# Antibody Fv variants against a DjlA N-terminal domain-containing protein

The target is a co-chaperone DjlA N-terminal domain-containing protein from Burkholderiales.

Target sequence, whose residues carry no prefix: MRSYPANSPQAAARIVALTVVADGDIGDAETQWLDRLAVHEQLGLARHELHALLDIFCEDLLSSGQLKWADACPVDERTLAELMGEIQDPALRRKLLRLCVELAEVDARVDEGESIVLVAAVEHWGLHHEMFRPSSRN

Starting Fv, numbered sequentially along its heavy (H:) and light (L:) chains: VH: EVQLVQSGAEVKKPGASVKVSCKASGYTLTPYRMHWVRQAPGQGLEWIGGIDPGDGETIYRRKFQGRVTMTADTSTSTVYMELSSLRSEDTAVYYCARSRRVQFDYWGQGTLVTVSS VL: DVQVTQSPSSLSASVGDRVTITCRSSQSPTQLNGIDFFSWYLHKPGKAPQLLIYEASKRASGVPDRFSGSGSGTDFTLTISSLQPEDFATYYCMQYNNNQYTFGQGTKVEIK

Folding the sequences together gives this model.
Amino acid sequence: MRSYPANSPQAAARIVALTVVADGDIGDAETQWLDRLAVHEQLGLARHELHALLDIFCEDLLSSGQLKWADACPVDERTLAELMGEIQDPALRRKLLRLCVELAEVDARVDEGESIVLVAAVEHWGLHHEMFRPSSRN
Amino acid sequence: EVQLVQSGAEVKKPGASVKVSCKASGYTLTPYRMHWVRQAPGQGLEWIGGIDPGDGETIYRRKFQGRVTMTADTSTSTVYMELSSLRSEDTAVYYCARSRRVQFDYWGQGTLVTVSS
Amino acid sequence: DVQVTQSPSSLSASVGDRVTITCRSSQSPTQLNGIDFFSWYLHKPGKAPQLLIYEASKRASGVPDRFSGSGSGTDFTLTISSLQPEDFATYYCMQYNNNQYTFGQGTKVEIK
Repeated sequence: MRSYPANSPQAAARIVALTVVADGDIGDAETQWLDRLAVHEQLGLARHELHALLDIFCEDLLSSGQLKWADACPVDERTLAELMGEIQDPALRRKLLRLCVELAEVDARVDEGESIVLVAAVEHWGLHHEMFRPSSRN
Repeated sequence: EVQLVQSGAEVKKPGASVKVSCKASGYTLTPYRMHWVRQAPGQGLEWIGGIDPGDGETIYRRKFQGRVTMTADTSTSTVYMELSSLRSEDTAVYYCARSRRVQFDYWGQGTLVTVSS
Repeated sequence: DVQVTQSPSSLSASVGDRVTITCRSSQSPTQLNGIDFFSWYLHKPGKAPQLLIYEASKRASGVPDRFSGSGSGTDFTLTISSLQPEDFATYYCMQYNNNQYTFGQGTKVEIK
């Protein structure tokens, strides 16, 4: 897997991509959800930049041979640790966790208890997703 | 509005090298891999290899390993393919093609390379 | 080495005919969550190839709904439900497997 600078928008976009890819197809439906939630703005990216980062992340997973049809985890443990470790800023970690919880709620295909990113946030960031559930007012 | 524009036709002798260019416009080059595919007269399409313009990493079909070199110049949004030790069977139209999620969604117009003594 | 055998190598058809082209691979394409990375291209003389079908069954943008793809495992099919004058061309399948891209040898569809 390629690497990006720590705390960069590109590194953050891969955490989002990992959440969406874990449920399979990153197609028009997932792209529309990301656009509707203005995820690109939250990451400091143009819309087309986020879409390109998703495209290259999917292609990198395919080219690395890490994807498995019967496995819910699209990356091995070492790669997951590297992706999570690229996000070091505590404020960014919390922002991304809230965003990934929100994405899980919008996408009925994602079970929060089985989301790879939400589980990894406990191990690598020390953050539990239940503490960051969106308000019902939001 | 994505366009891939290739360099012009080439005539080469056996044993020479040829370098074909592919200039991309209408998108940012570095997010997407670029591939080269050729078609010899009367034959089908044959994948040669591809390059990631962002880090310069390449992958080649085994039969071309050692004879092909792909490079990218992000400042001019151009990808290059150089094929060395040319033989008459290398006579073909050479296409560049953009990969998006391992499918070739945009193609260049093709470059005819003729190898003759 | 993955080998992809495309059949028929050529066929003659009339406008309005249903056309079916098949590809058989020596190994399955790379798969992700039930998605097979297998694609179909149209190629006319003097023009660049054009993507028709990706991920085995999805039409590329602007491709008419008379084109459809199906299949799984090692066997994949392109169907043109009602052939139009602009559809006379050579068709290629392509399989992605473990960083390798393999085309079938092509099927030339000619006017009867």

All structures and binding outcomes below are computed predictions, and experiments might show something different.

Round 1. L:Gln31→Tyr/L:Tyr96→Leu greatly reduces predicted binding relative to the starting design, which remains the baseline. L:Gln31 lies against Trp69, and L:Tyr96 hydrogen-bonds to the backbone of Leu62. The variant cannot be placed reliably on the target. Leucine has no hydroxyl to keep that bond, and tyrosine may crowd Trp69, but either substitution could be responsible.

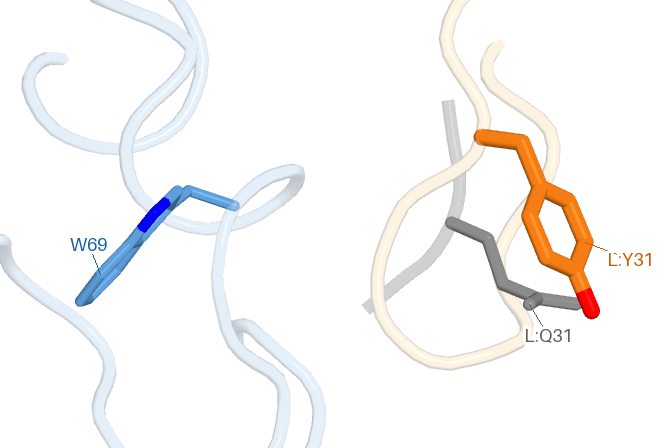
L:Gln31→Tyr beside Trp69, with the old side chain in gray, the new one in orange and the target in blue. In every panel, a dashed line is a polar contact in that particular model; the text follows the consensus of the predictions, so the two can differ.

Round 2. With L:Asn33→His/L:Phe37→Leu, predicted affinity decreases sharply. In the baseline's CDR-L1, L:Asn33 only grazes Ala22, Asp23, Gly24 and Trp69, while L:Phe37 rests on Leu62. No dependable binding mode emerges for the variant. A larger ring near the target loop or reduced cover for Leu62 might be at fault, and the pairing does not separate them.

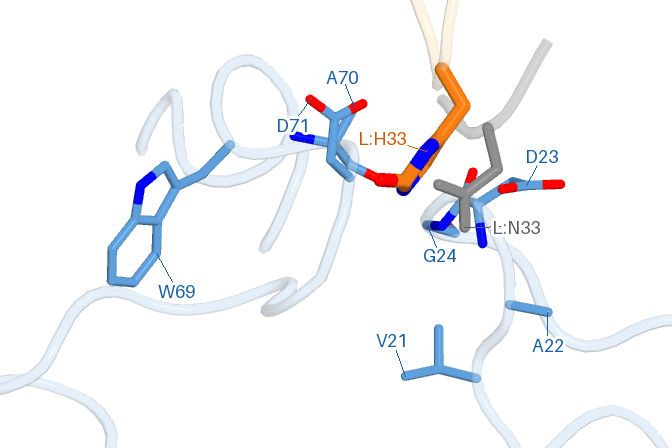
L:Asn33→His with target residues Val21 to Gly24 and Trp69 to Asp71.

Round 3. The L:Asn99→Arg variant is predicted to bind worse. The CDR-L3 asparagine sits against Ser63 and hydrogen-bonds to its backbone. The arginine variant's placement is uncertain, but a long, charged side chain plausibly cannot reproduce the close approach of a short amide.

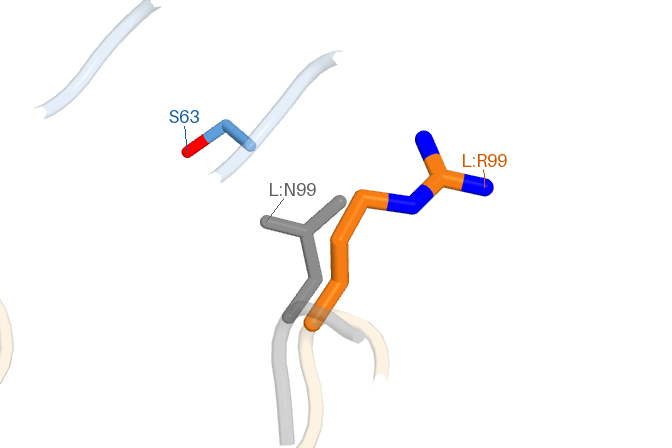
L:Asn99→Arg next to Ser63 of the target.

Round 4. On substitution of H:Ser99→Tyr, the modelled interface deteriorates severely. This CDR-H3 serine hydrogen-bonds to Glu59, a helical residue also engaged by H:Arg33, H:Arg101 and H:Val102. Tyrosine yields no trustworthy complex. It retains a hydroxyl, but at the far end of a large ring, probably too far out for this closely surrounded glutamate.

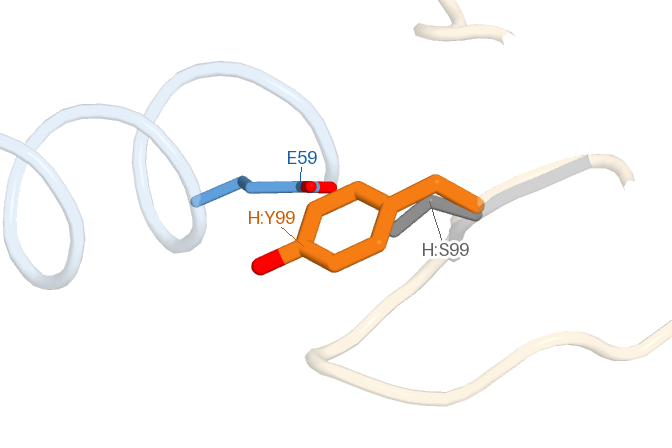
H:Ser99→Tyr near Glu59, with the variant superimposed on the baseline pose.

Round 5. L:Leu32→Met improves predicted binding and enters the baseline. Leucine at this CDR-L1 position contacts Leu67; methionine keeps that contact and also reaches Trp69. Next door, L:Asn33 gains a hydrogen bond to the Gly24 backbone. The longer, unbranched side chain seems to follow this hydrophobic surface more closely and may help the loop settle.

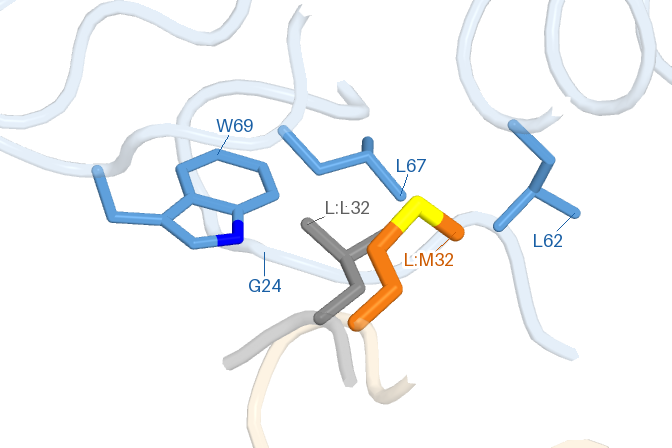
L:Leu32→Met among target residues Gly24, Leu62, Leu67 and Trp69.

Round 6. Predicted affinity decreases with L:Phe37→Ser, and the baseline stands. The phenyl ring lies on Leu62, whereas serine makes no persistent contact with the target. H:Arg101 gains a salt bridge to Asp25, but in this background that apparently does not offset the lost hydrophobic packing.

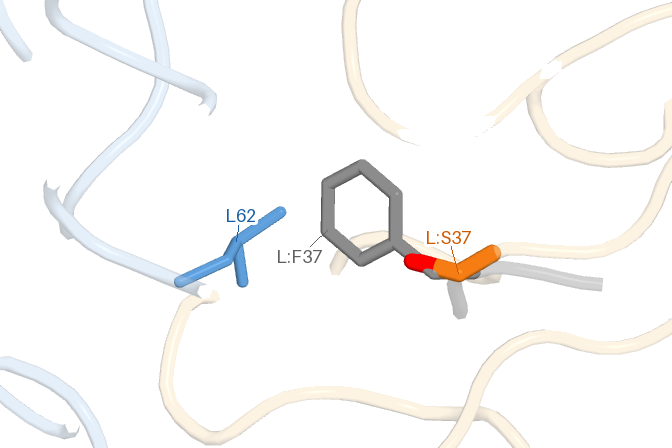
L:Phe37→Ser beside Leu62 of the target.

Round 7. H:Ser99→His is far inferior by the score. The serine hydroxyl that bonds to Glu59 is removed, and the model finds no convincing arrangement for the variant. Histidine, like tyrosine, can donate a hydrogen bond, so the two results suggest that the donor's size and position matter here.

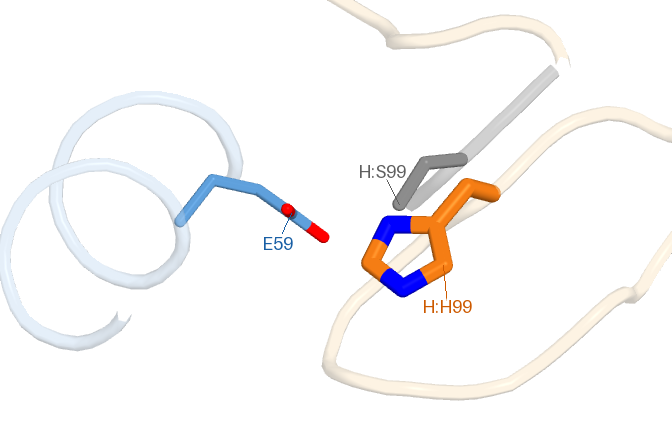
H:Ser99→His shown with Glu59 of the target.

Round 8. The pair H:Pro31→Ile/H:Ser99→Gly is predicted to bind much worse. In the baseline, the CDR-H1 proline touches Ile56 and the serine bonds to Glu59; the variant's contacts cannot be assigned with confidence. Glycine lacks the hydroxyl and may loosen CDR-H3. Small size alone may therefore be insufficient at H:99, although the isoleucine could also account for the loss.

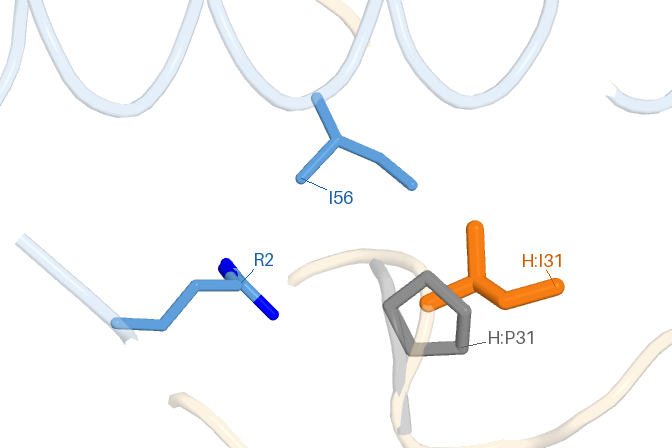
H:Pro31→Ile near Arg2 and Ile56, with the variant overlaid on the baseline pose.

Round 9. With L:Asn99→His, predicted binding is greatly reduced. The amide that meets the Ser63 backbone gives way to a ring, and no reliable complex results. Together with the arginine variant, this suggests that the site depends on asparagine's compact hydrogen-bonding geometry more than on polarity in general.

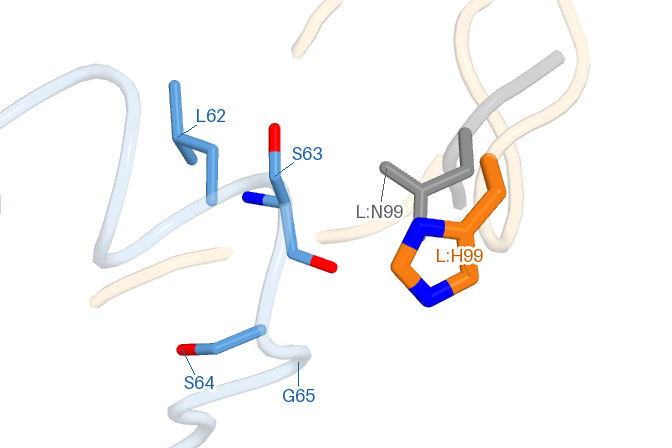
L:Asn99→His alongside target residues Leu62, Ser63, Ser64 and Gly65.

Round 10. L:Thr30→Ala increases predicted affinity and is carried forward. Threonine only brushes Leu62 and Leu67, and alanine retains just a faint contact with Leu62. In the other chain, the backbone of H:Val102 gains a hydrogen bond to Glu59. The local contacts do not explain the benefit; a smaller residue in CDR-L1 may let the Fv seat a little differently.

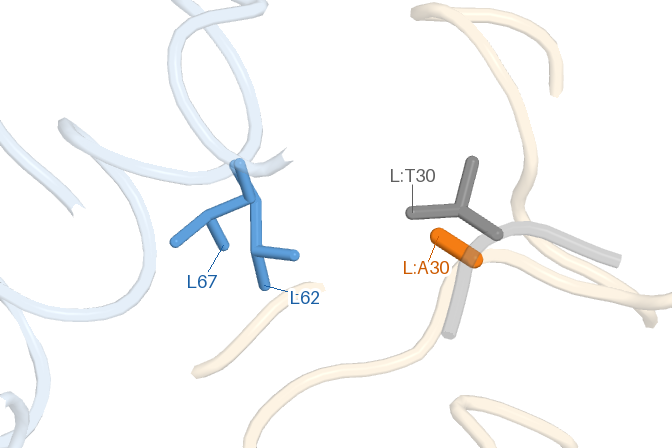
L:Thr30→Ala with Leu62 and Leu67 of the target.

Round 11. The L:Lys58→Val variant is inferior by the score. In the current baseline this CDR-L2 lysine makes only glancing contact with Gly27, and valine has no lasting partner. So small a contact change explains little. However, the lysine forms a salt bridge with Asp25 in the starting model, where L:Glu55 also lies near that acid, so its positive charge may ease local repulsion.

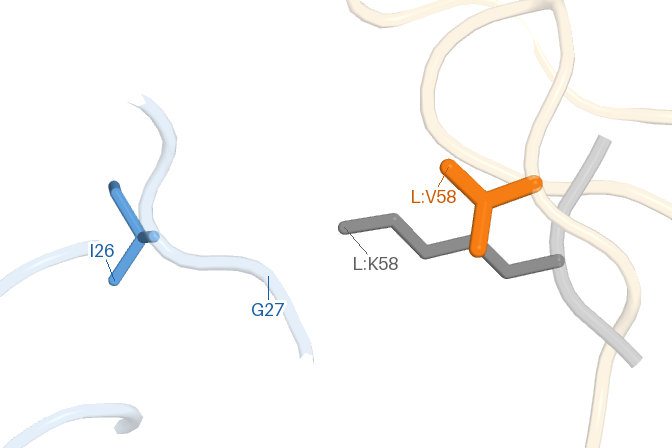
L:Lys58→Val near target residues Ile26 and Gly27.

Round 12. H:Arg33→Asp causes a large decrease in predicted affinity. The CDR-H1 arginine lies along Glu59 and forms a salt bridge with Asp60, despite the like charge of Arg2 nearby. The variant has no well-defined placement. Charge reversal presumably replaces attraction to the acidic helix with repulsion, outweighing any benefit near Arg2.

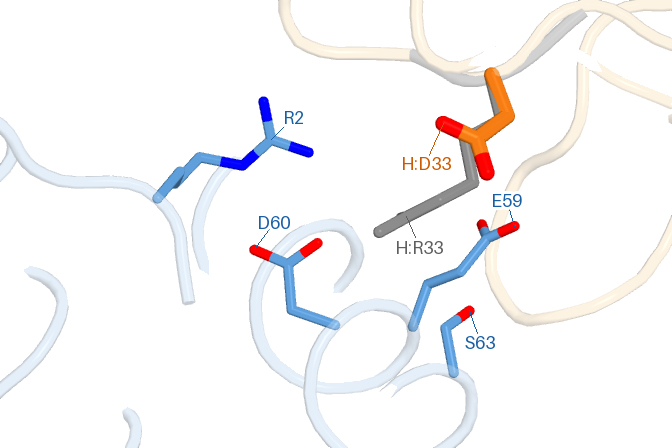
H:Arg33→Asp with Arg2, Glu59, Asp60 and Ser63, the variant laid over the baseline pose.

Round 13. With H:Pro31→Asp/L:Phe37→Ser, the modelled interface improves, and both substitutions join the baseline. H:31 exchanges contact with Ile56 for contact with Ala52. Its neighbor H:Tyr32 recovers interactions seen in the starting model, packing against Ala52 and Asp55 and hydrogen-bonding to the latter. L:Ser37 only skims Leu62, on which the phenylalanine rested. Because the serine alone is unfavorable in round 6, an adjustment of CDR-H1 is a plausible source of the gain. The aspartate is not tested alone, however, and the baseline has since acquired L:Ala30, so the credit belongs to the pair.

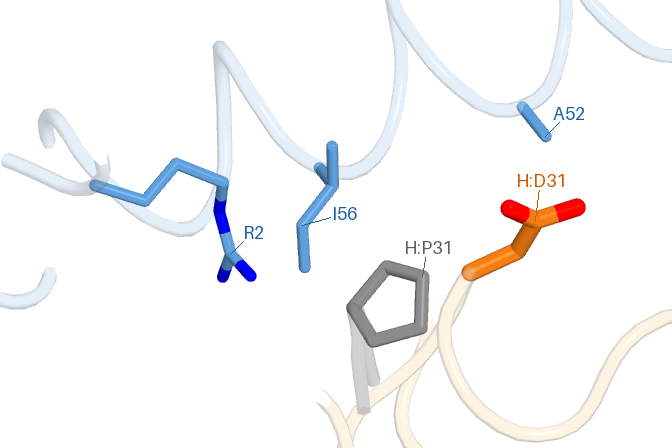
H:Pro31→Asp among target residues Arg2, Ala52 and Ile56.

Round 14. Predicted binding is reduced by H:Asp52→Tyr. The CDR-H2 aspartate forms a salt bridge with Arg2 while lying close to the like-charged Asp60. Tyrosine instead leans on Arg2 and Ile56. The antibody's H:Asp55 and H:Glu57 take up salt bridges with Arg2, and H:Asp31 bonds to His48. Meanwhile, H:Arg33 leaves Ile56, and L:Tyr96 and L:Asn99 lose their hydrogen bonds to the backbones of Leu62 and Ser63. The ring may shift the Fv, adding heavy-chain contacts at the expense of more valuable light-chain ones.

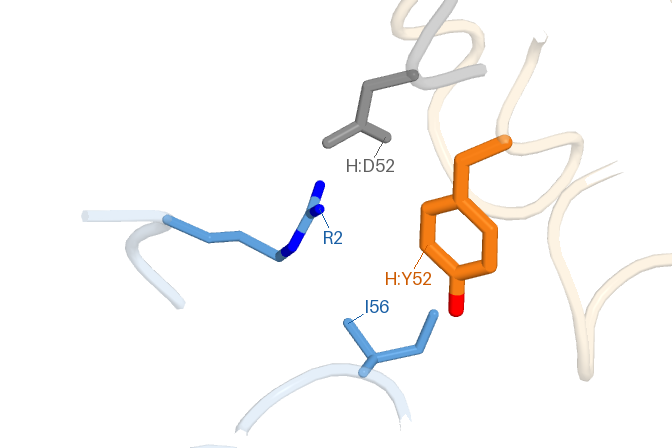
H:Asp52→Tyr beside Arg2 and Ile56 of the target.

Round 15. L:Asn33→Gln/L:Ser37→Asn leaves predicted binding essentially unchanged, and the baseline is kept. Glutamine preserves the hydrogen bond to the Val21 backbone and the packing against Gly24, but loses the bond to the Gly24 backbone. L:Asn37 meets Leu62 more fully than serine does. Elsewhere, hydrogen bonds appear between the H:Thr30 backbone and Arg2 and between L:Asn99 and Ser63. H:Arg33 moves clear of Arg2 but stops packing against Glu59, and L:Met32 loses Leu61. The gains and losses appear to cancel.

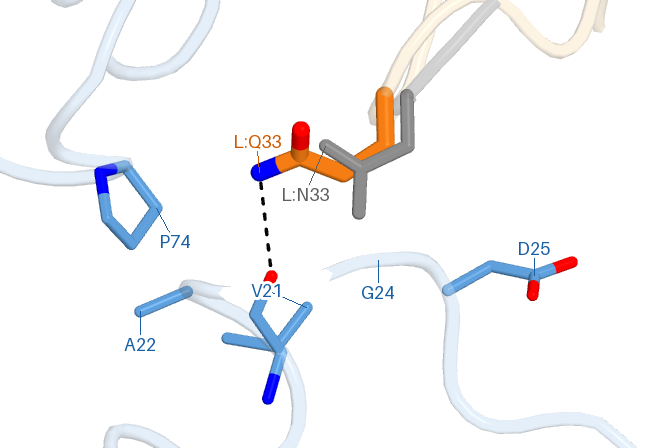
L:Asn33→Gln with target residues Val21, Ala22, Gly24, Asp25 and Pro74.

Round 16. The H:Arg100→His variant is predicted to bind far worse. This CDR-H3 arginine rests against the target's Asp55 and forms a salt bridge with it. Histidine gives no credible bound structure. Being shorter and mostly uncharged at neutral pH, it probably cannot maintain the ion pair.

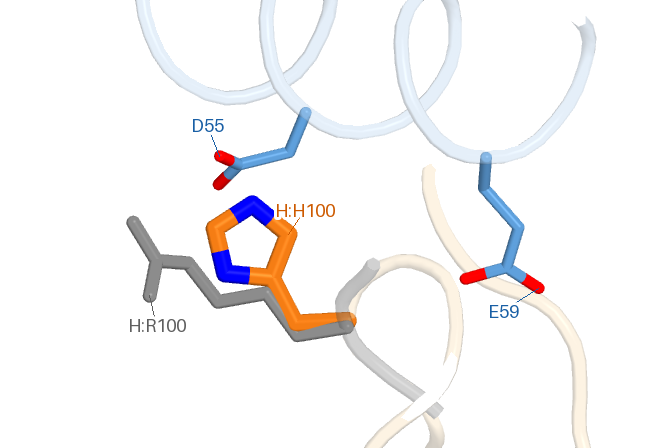
H:Arg100→His near target residues Asp55 and Glu59, with the variant superimposed on the baseline pose.

The best design of the series is the baseline from round 13, carrying H:Pro31→Asp/L:Thr30→Ala/L:Leu32→Met/L:Phe37→Ser. It is predicted to bind far better than the start, and its interface is modelled with moderate confidence.

Final Fv: VH: EVQLVQSGAEVKKPGASVKVSCKASGYTLTDYRMHWVRQAPGQGLEWIGGIDPGDGETIYRRKFQGRVTMTADTSTSTVYMELSSLRSEDTAVYYCARSRRVQFDYWGQGTLVTVSS VL: DVQVTQSPSSLSASVGDRVTITCRSSQSPAQMNGIDSFSWYLHKPGKAPQLLIYEASKRASGVPDRFSGSGSGTDFTLTISSLQPEDFATYYCMQYNNNQYTFGQGTKVEIK

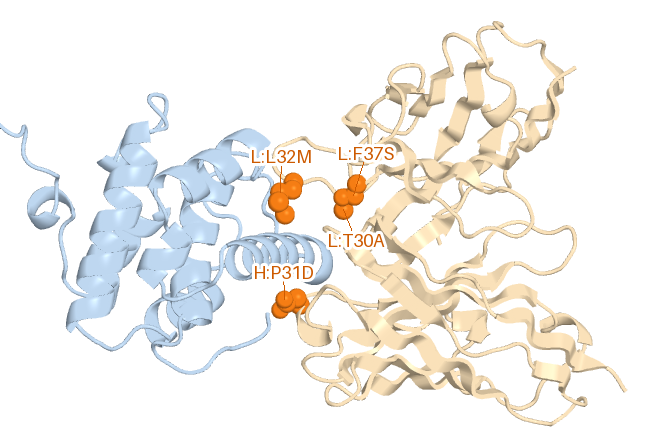
The final complex, with the target in pale blue, the Fv in pale orange and side chains that differ from the start as orange spheres.

The predictions favor a binder that meets the target's acidic helix with long, positive side chains: H:Arg33 for Glu59 and Asp60, and H:Arg100 and H:Arg101 for Asp55. A small hydrogen-bond donor, serine, suits H:99 beside Glu59. H:Tyr32 and H:Val102 pack along the helix, while an acid at H:52 pairs with Arg2.

On the light chain, the models favor a flexible hydrophobic residue at L:32, where methionine finally contacts Cys58, Leu61, Leu62 and Leu67, and a small one at L:30. L:Asn33, L:Tyr96 and L:Asn99 supply hydrogen bonds to the target backbone, and L:Lys58 offers a positive charge to Asp25. H:Asp31 and L:Ser37 are supported only as a pair.

The predictions argue against reversing the charge at H:33, giving it up at H:100 or L:58, placing rings at H:99 or H:52, and replacing L:Asn99 with arginine or histidine. They also suggest that extra contacts are a poor trade when they cost the backbone hydrogen bonds at Leu62 and Ser63.